Q: What surface of the target does this minibinder cover? The target is a GatB/YqeY domain-containing protein from a Paceibacterota bacterium.

Target sequence: MSLQEQLMDEMKTAMKAKDLVRLNIIRLIRSEVKNFEIDHGLADDPTVEKLIKKMLNQQLDALEDFKKAGREDLINEAEAEIKVLKSYLPEQVSDQELEKFIQEFVNKSDLKDFGPLMGKITKELAAKADGSRVATMLKKVLAN

Starting binder: MMTKEEAERLIEERIRAFGRRQKRRRRREPFDEAELDRAFEDFLIELLMELMERDPDVLDRVDFGWADRLVEEVREEL

Modelled complex:
Amino acid sequence: MSLQEQLMDEMKTAMKAKDLVRLNIIRLIRSEVKNFEIDHGLADDPTVEKLIKKMLNQQLDALEDFKKAGREDLINEAEAEIKVLKSYLPEQVSDQELEKFIQEFVNKSDLKDFGPLMGKITKELAAKADGSRVATMLKKVLAN
Amino acid sequence: MMTKEEAERLIEERIRAFGRRQKRRRRREPFDEAELDRAFEDFLIELLMELMERDPDVLDRVDFGWADRLVEEVREEL
Repeated sequence: MSLQEQLMDEMKTAMKAKDLVRLNIIRLIRSEVKNFEIDHGLADDPTVEKLIKKMLNQQLDALEDFKKAGREDLINEAEAEIKVLKSYLPEQVSDQELEKFIQEFVNKSDLKDFGPLMGKITKELAAKADGSRVATMLKKVLAN
Repeated sequence: MMTKEEAERLIEERIRAFGRRQKRRRRREPFDEAELDRAFEDFLIELLMELMERDPDVLDRVDFGWADRLVEEVREEL
């Protein structure tokens, strides 16, 4: 079953369950896929995953802004949406696993600067951790 | 309780009527293909949820893939 077929099946389930958060996220994913397909043709599963990851990164960035503004209503909404988006992506490393990996990478590396380290760490982790998570954790590690 | 055939006939009737309304609307105000596609999807989802209110099991009888293809066909005819 393709990821697009899975999303269609889960849209039906979300309607029956009146799970409006999941329903709205699936509708946004389908909209992004359709926009991509206008210019590029049929989107395969890796492409759909890439689009979902882009949406996830945007929501993670928005969450950080909402936290700075103290908007609890927007924080709660973004967290619920992030949870749904993550459910369609490969399993991600935990924050504890990510911090351990980055700390060990920094300890073994001759590199000291954020930019070069970020590039290499992101390449090593591939799809297992979002770039925003990596950046945040790397900043934390380098500040210690 | 609607049969599969009754539900599908109602869905097709409603989607085609919506398409005719969008065709008339386009003559008065322009909107792009993405807006039109979104409008059709919104209409379909609202229609299916309305039918579910009247018959909670209707989505077990109606093929969502068929409905999605019907929406695409009607939109492409505009």

A: It covers a helical face where the target's Met8, Met11 and Met15 form a hydrophobic patch, bordered by positively charged Lys12, Lys16, Lys18, Arg27, Arg30 and Lys34. All structures here are modelled, and the effects on binding are computed from them rather than measured.

Q: How does the first round, p.Glu41Gln/p.Glu53Ile, fare?

A: The binder's Glu41 starts in a salt bridge with target Arg30, and Glu53 in one with target Lys18. Replacing both brings a large predicted loss, with no reliable bound arrangement. Removing two acids probably weakens the match to this basic surface.

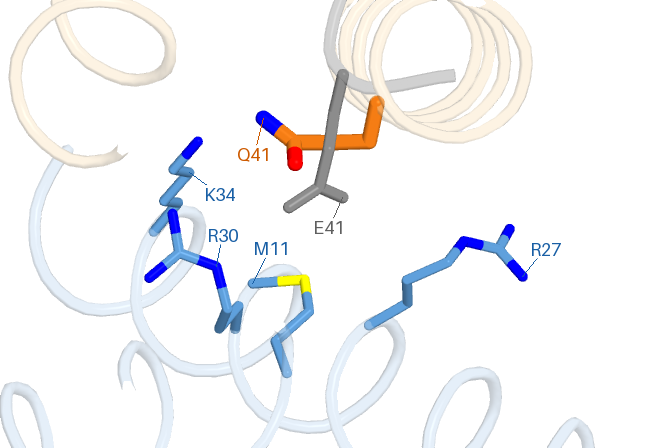
The p.Glu41Gln edit, with the old side chain gray, the new one orange, and target Met11, Arg27, Arg30 and Lys34 blue. Dashes in these pictures mark polar contacts in a single prediction; only those that persist from model to model count as bonds in the text.

Q: What about p.Glu41Asp/p.Phe64Leu?

A: Glu41 pairs with target Arg30, while Phe64 lies against the three methionines. The variant comes out behind in the prediction, and its placement is uncertain. Both replacements keep their chemical class but are smaller, so reach and bulk may matter.

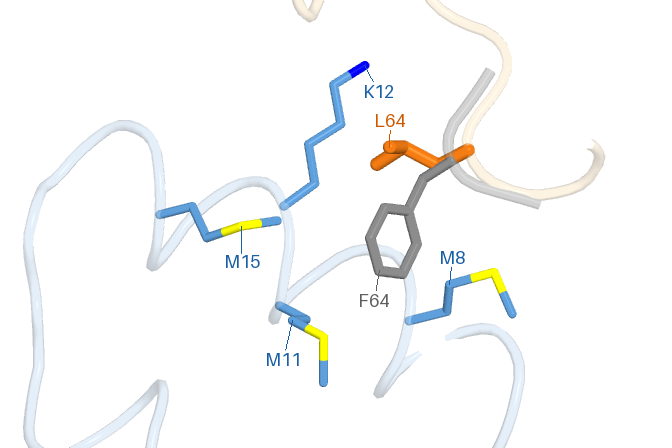
The p.Phe64Leu edit, overlaid on the earlier design's pose, with target Met8, Met11, Lys12 and Met15.

Q: And p.Arg38Gln/p.Asp60Glu?

A: Arg38 grazes target Arg27, and Asp60 forms a salt bridge with target Lys16. The pair is predicted to be strongly deleterious. No dependable complex emerges, so contacts cannot explain why.

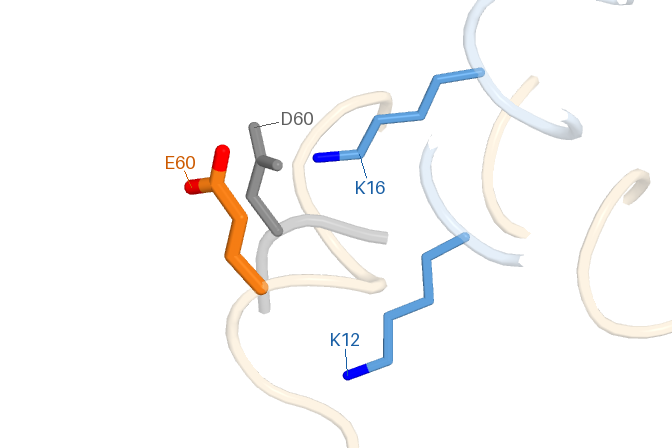
The p.Asp60Glu edit beside target Lys12 and Lys16.

Q: What happens with p.Leu10Ile/p.Asp37Ala?

A: Leu10 has no lasting contact with the target, while Asp37 pairs with target Lys34. This is a predicted gain, and it replaces the starting design as the running best. Ile10 also stays off the interface, and Ala37 only brushes target Asn35. The binder's Glu41 and Asp68 now both pair with target Lys34, which may make the old salt bridge dispensable.

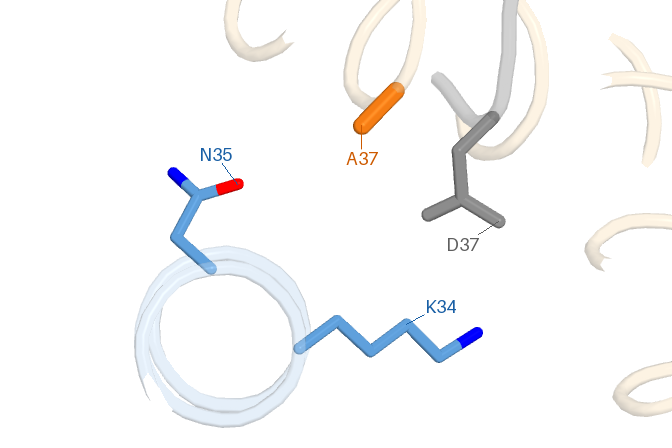
The p.Asp37Ala edit with target Lys34 and Asn35.

Q: From there, what does p.Leu48Gln/p.Met49Ala do?

A: Both original residues rest on target Met15. The change is expected to hurt. The binder sits differently, with Gln48 still against Met15 and Ala49 against target Leu23 and Arg27. A polar side chain and a tiny one probably cover the methionine less well.

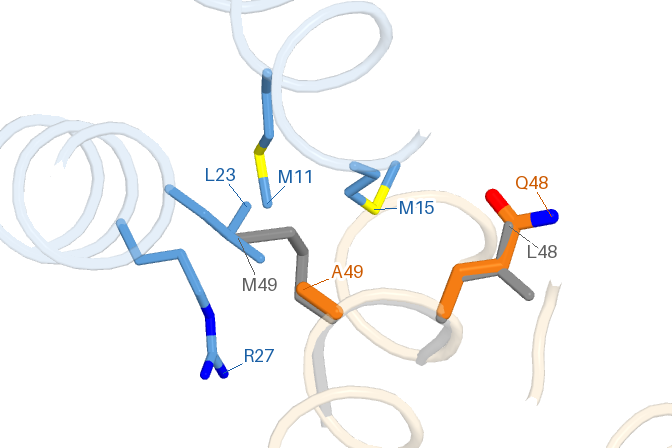
The p.Leu48Gln/p.Met49Ala edits, with the old binder overlaid on the new pose, near target Met11, Met15, Leu23 and Arg27.

Q: How about p.Glu41Ala/p.Met49Val?

A: In the running best, Glu41 lies along target Arg27 and bridges to Arg30 and Lys34, while Met49 touches target Met15. The variant falls far behind in the prediction and cannot be placed with confidence. Alanine cannot form those salt bridges, and valine has less reach than methionine; either could contribute.

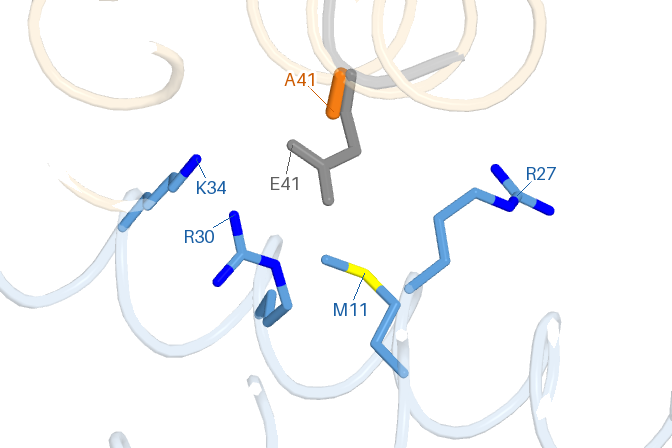
The p.Glu41Ala edit, superimposed on the earlier design's pose, with target Met11, Arg27, Arg30 and Lys34.

Q: What comes of p.Ile45Leu/p.Asp68Ser?

A: Ile45 nestles among target Met11, Met15 and Arg27, and Asp68 pairs with target Arg30 and Lys34. The result is a predicted loss. Leu45 trades target Met11 for Leu23, and Ser68 offers a hydrogen bond to Arg30 in place of the salt bridges. The lost charge, the shifted packing or both may be responsible.

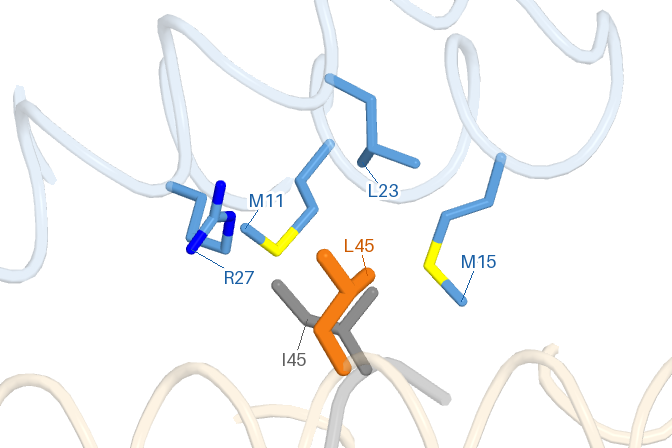
The p.Ile45Leu edit among target Met11, Met15, Leu23 and Arg27.

Q: And the round with p.Arg38Asn/p.Met49Phe?

A: Arg38 now just skims target Ser31, and Met49 leans on target Met15. The pair is predicted to be beneficial and joins the running best. Asn38 hydrogen-bonds to Ser31, and Phe49 spans target Met15 and Leu23. Elsewhere, binder Leu59 regains its starting contacts with target Lys12 and Lys16, and binder Asp68 meets target Met8. Broader hydrophobic cover and less positive charge near a basic surface are both plausible reasons.

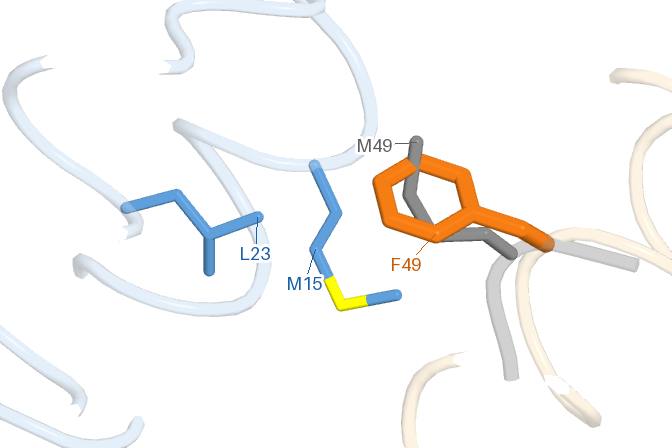
The p.Met49Phe edit with target Met15 and Leu23.

Q: What does p.Met52Gln/p.Gly65Asn do to that design?

A: Met52 sits against target Met15, and Gly65 scarcely reaches target Met8. This variant comes out ahead in the prediction, so both edits carry forward. Gln52 hydrogen-bonds to the backbone of Met15, Asn65 remains marginal, and binder Val62 gains a backbone hydrogen bond to target Lys12. The new bonds may secure the edge of the patch, though neither edit is tested alone.

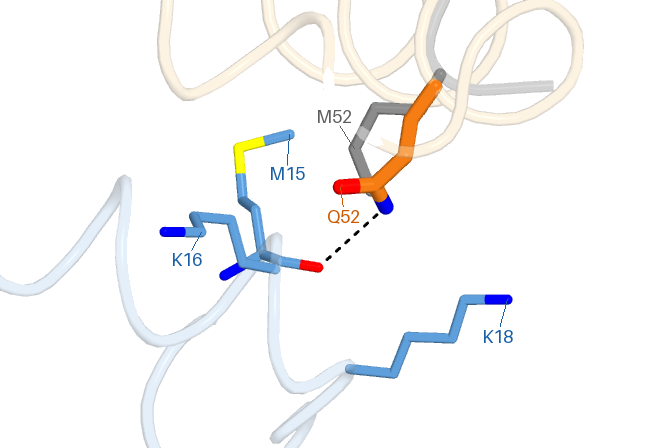
The p.Met52Gln edit near target Met15, Lys16 and Lys18.

Q: How does p.Arg24Glu/p.Glu72Asp compare?

A: Neither original residue touches the target consistently. The change is predicted to be neutral, and the running best stands. Asp72 forms a salt bridge with target Lys34, but binder Arg75 also comes near that lysine, and their repulsion may offset it.

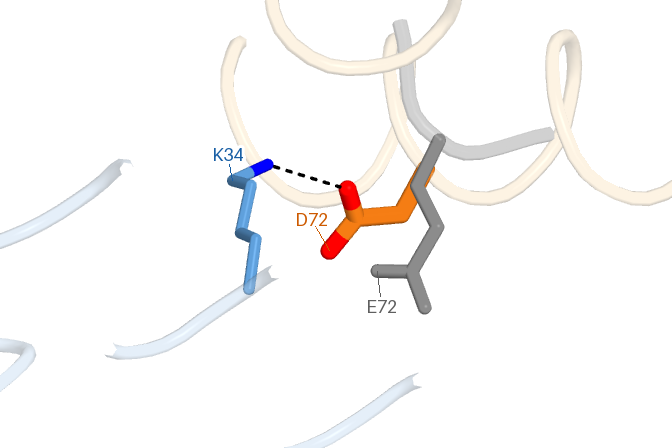
The p.Glu72Asp edit with target Lys34.

Q: What about p.Asp42Asn/p.Leu59Tyr?

A: Asp42 has a salt bridge to target Arg27. Leu59 touches target Met15 and Lys16 and makes a backbone hydrogen bond to Lys12. Together the edits are predicted to be deleterious. Asn42 holds Arg27 by a hydrogen bond only. Tyr59 keeps the leucine's contacts and adds packing against Lys12, while binder Asn65 reaches target Glu5 and Asp9. These additions may not repay the lost charge pair.

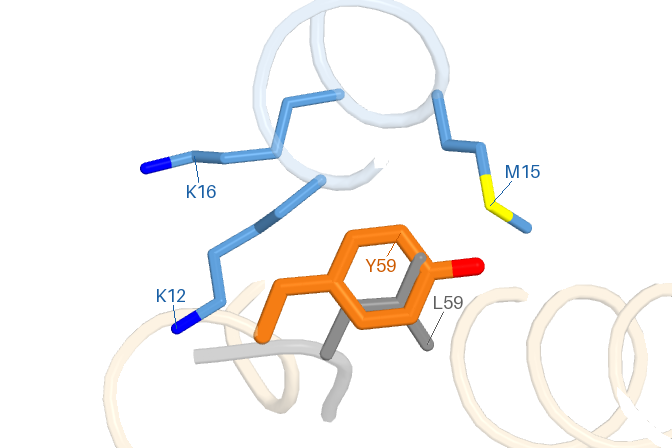
The p.Leu59Tyr edit beside target Lys12, Met15 and Lys16.

Q: And p.Met2Ile/p.Glu72Asp?

A: Met2, in a binder loop, and Glu72 both lack stable target contacts. The prediction is about level, so neither edit is kept. Ile2 finds no partner, and Asp72 again pairs with target Lys34. That bridge seems to add little, perhaps because binder Asp68 already engages the lysine.

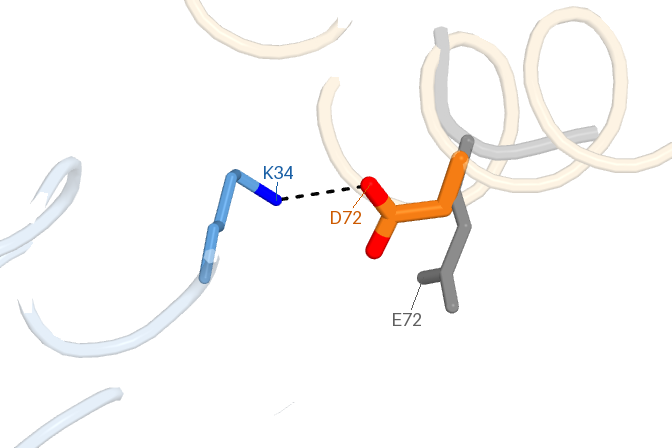
Target Lys34 alongside the p.Glu72Asp edit.

Q: What follows from p.Asn38Arg/p.Phe64Tyr?

A: Asn38 hydrogen-bonds to target Ser31, and Phe64 fits against target Met8, Met11, Lys12 and Met15. The predicted loss is large. Arg38 puts positive charge near target Arg27, Tyr64 retains only Met8 and Lys12, and binder Val62 loses its hydrogen bond. Repulsion and a hydroxyl poorly suited to the methionine patch could both contribute.

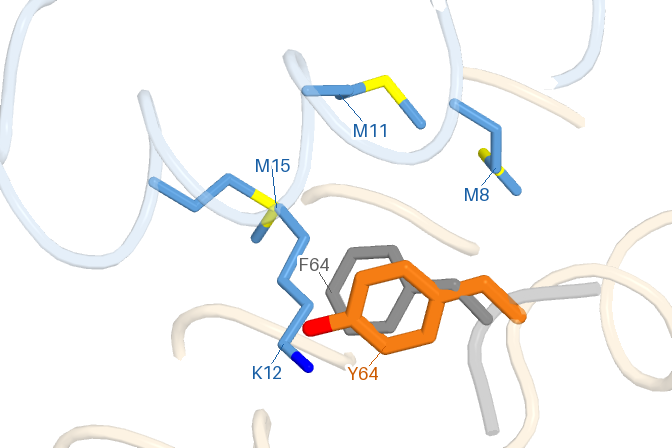
The p.Phe64Tyr edit among target Met8, Met11, Lys12 and Met15.

Q: What about p.Asn38Thr/p.Phe64Glu at the same positions?

A: Again the starting contacts are Asn38 with target Ser31, and Phe64 with the methionines and target Lys12. This pair is expected to hurt greatly. Thr38 hardly meets Ser31. Glu64 keeps Met8 and gains a salt bridge to Lys12, but leaves Met11 and Met15 and approaches the target's negatively charged Asp9. A charge pair appears to be a poor substitute for the ring's packing.

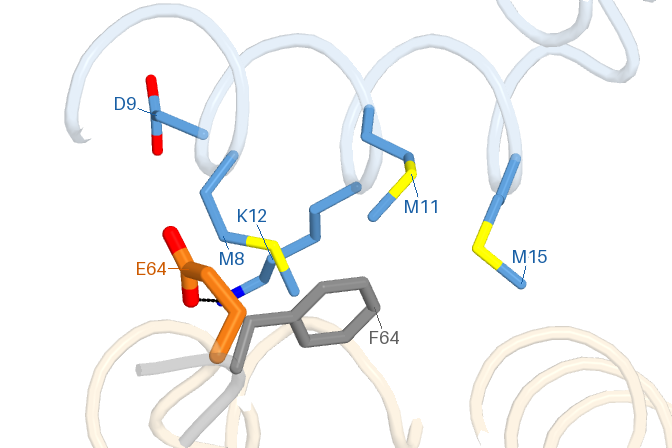
The p.Phe64Glu edit with target Met8, Asp9, Met11, Lys12 and Met15.

Q: How does p.Glu33Arg/p.Gln52Phe turn out?

A: Glu33 rests on target Ile38, and Gln52 bonds to the backbone of target Met15. The variant comes out far behind in the prediction. Arg33 keeps Ile38 and adds a salt bridge to target Asp39, while Phe52 exchanges the hydrogen bond for contact with target Lys16. Binder Asp42 and Ile45 gain some packing, but Leu59 and Val62 lose their bonds to target Lys12, and Phe64 slips off Met15. The bulky new ring may be unseating this edge of the interface.

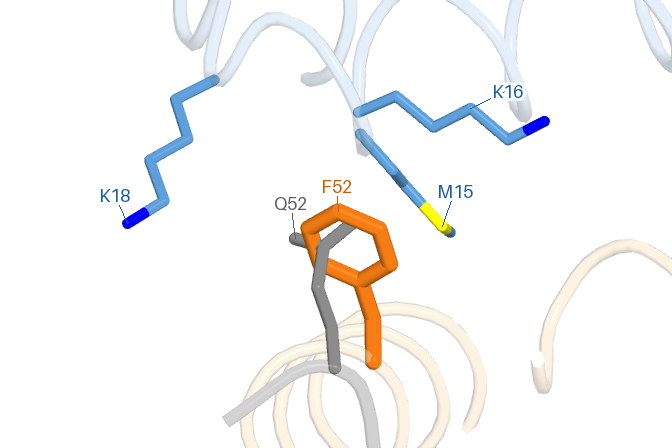
The p.Gln52Phe edit near target Met15, Lys16 and Lys18.

Q: And p.Leu48Arg/p.Glu53Met?

A: Leu48 covers target Met15, while Glu53 now makes only glancing contact with target Lys18. The edits are predicted to be strongly deleterious, leaving no trustworthy bound structure. Arginine plausibly suits neither the methionine nor its basic surroundings, though losing the acid may also count.

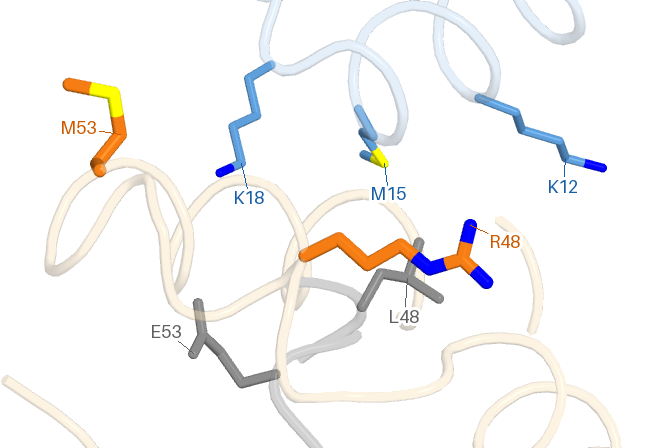
The p.Leu48Arg/p.Glu53Met edits with target Lys12, Met15 and Lys18.

Q: Which design is best overall?

A: The one carrying p.Leu10Ile/p.Asp37Ala/p.Arg38Asn/p.Met49Phe/p.Met52Gln/p.Gly65Asn. It comes out far ahead of the start in the prediction, with a confidently modelled interface.

Its sequence is: MMTKEEAERIIEERIRAFGRRQKRRRRREPFDEAELANAFEDFLIELLFELQERDPDVLDRVDFNWADRLVEEVREEL

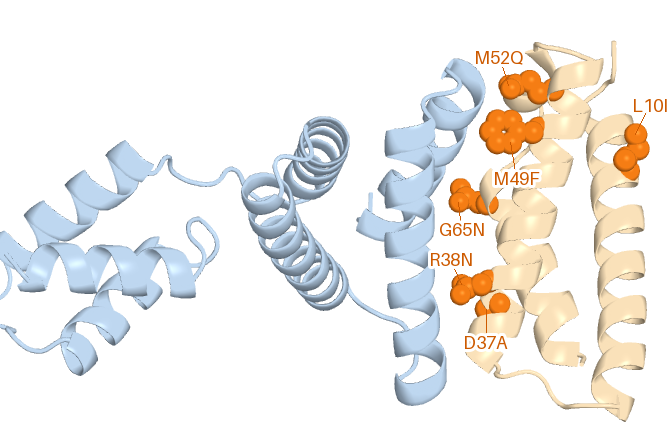
The whole final complex, with the target pale blue, the binder pale orange, and side chains that differ from the start as orange spheres.

Q: So what does this target want from a binder?

A: Since the edits come in pairs, preferences at single positions are inferences. The predictions favor hydrophobic cover for the target's methionine patch, supplied by binder Ile45, Leu48, Phe49, Leu59 and Phe64, with Phe49 extending to target Leu23.

Around that core they favor binder acids facing the target's bases: Glu41 to Arg30, Asp42 to Arg27, Asp60 to Lys16, and Asp68 to Arg30 and Lys34. At the edges they favor neutral amides, with binder Asn38 bonding to target Ser31 and binder Gln52 to the backbone of target Met15, alongside backbone hydrogen bonds from binder Leu59 and Val62 to target Lys12.

The predictions argue against neutralizing binder positions 41, 42 or 68, putting polar or charged groups at 48 or 64, shrinking 49 or 64, and placing arginine at 38 or phenylalanine at 52. An extra peripheral salt bridge brings no evident predicted gain, so they favor preserving the hydrophobic core and its neighboring charge pairs over adding more contacts at the rim.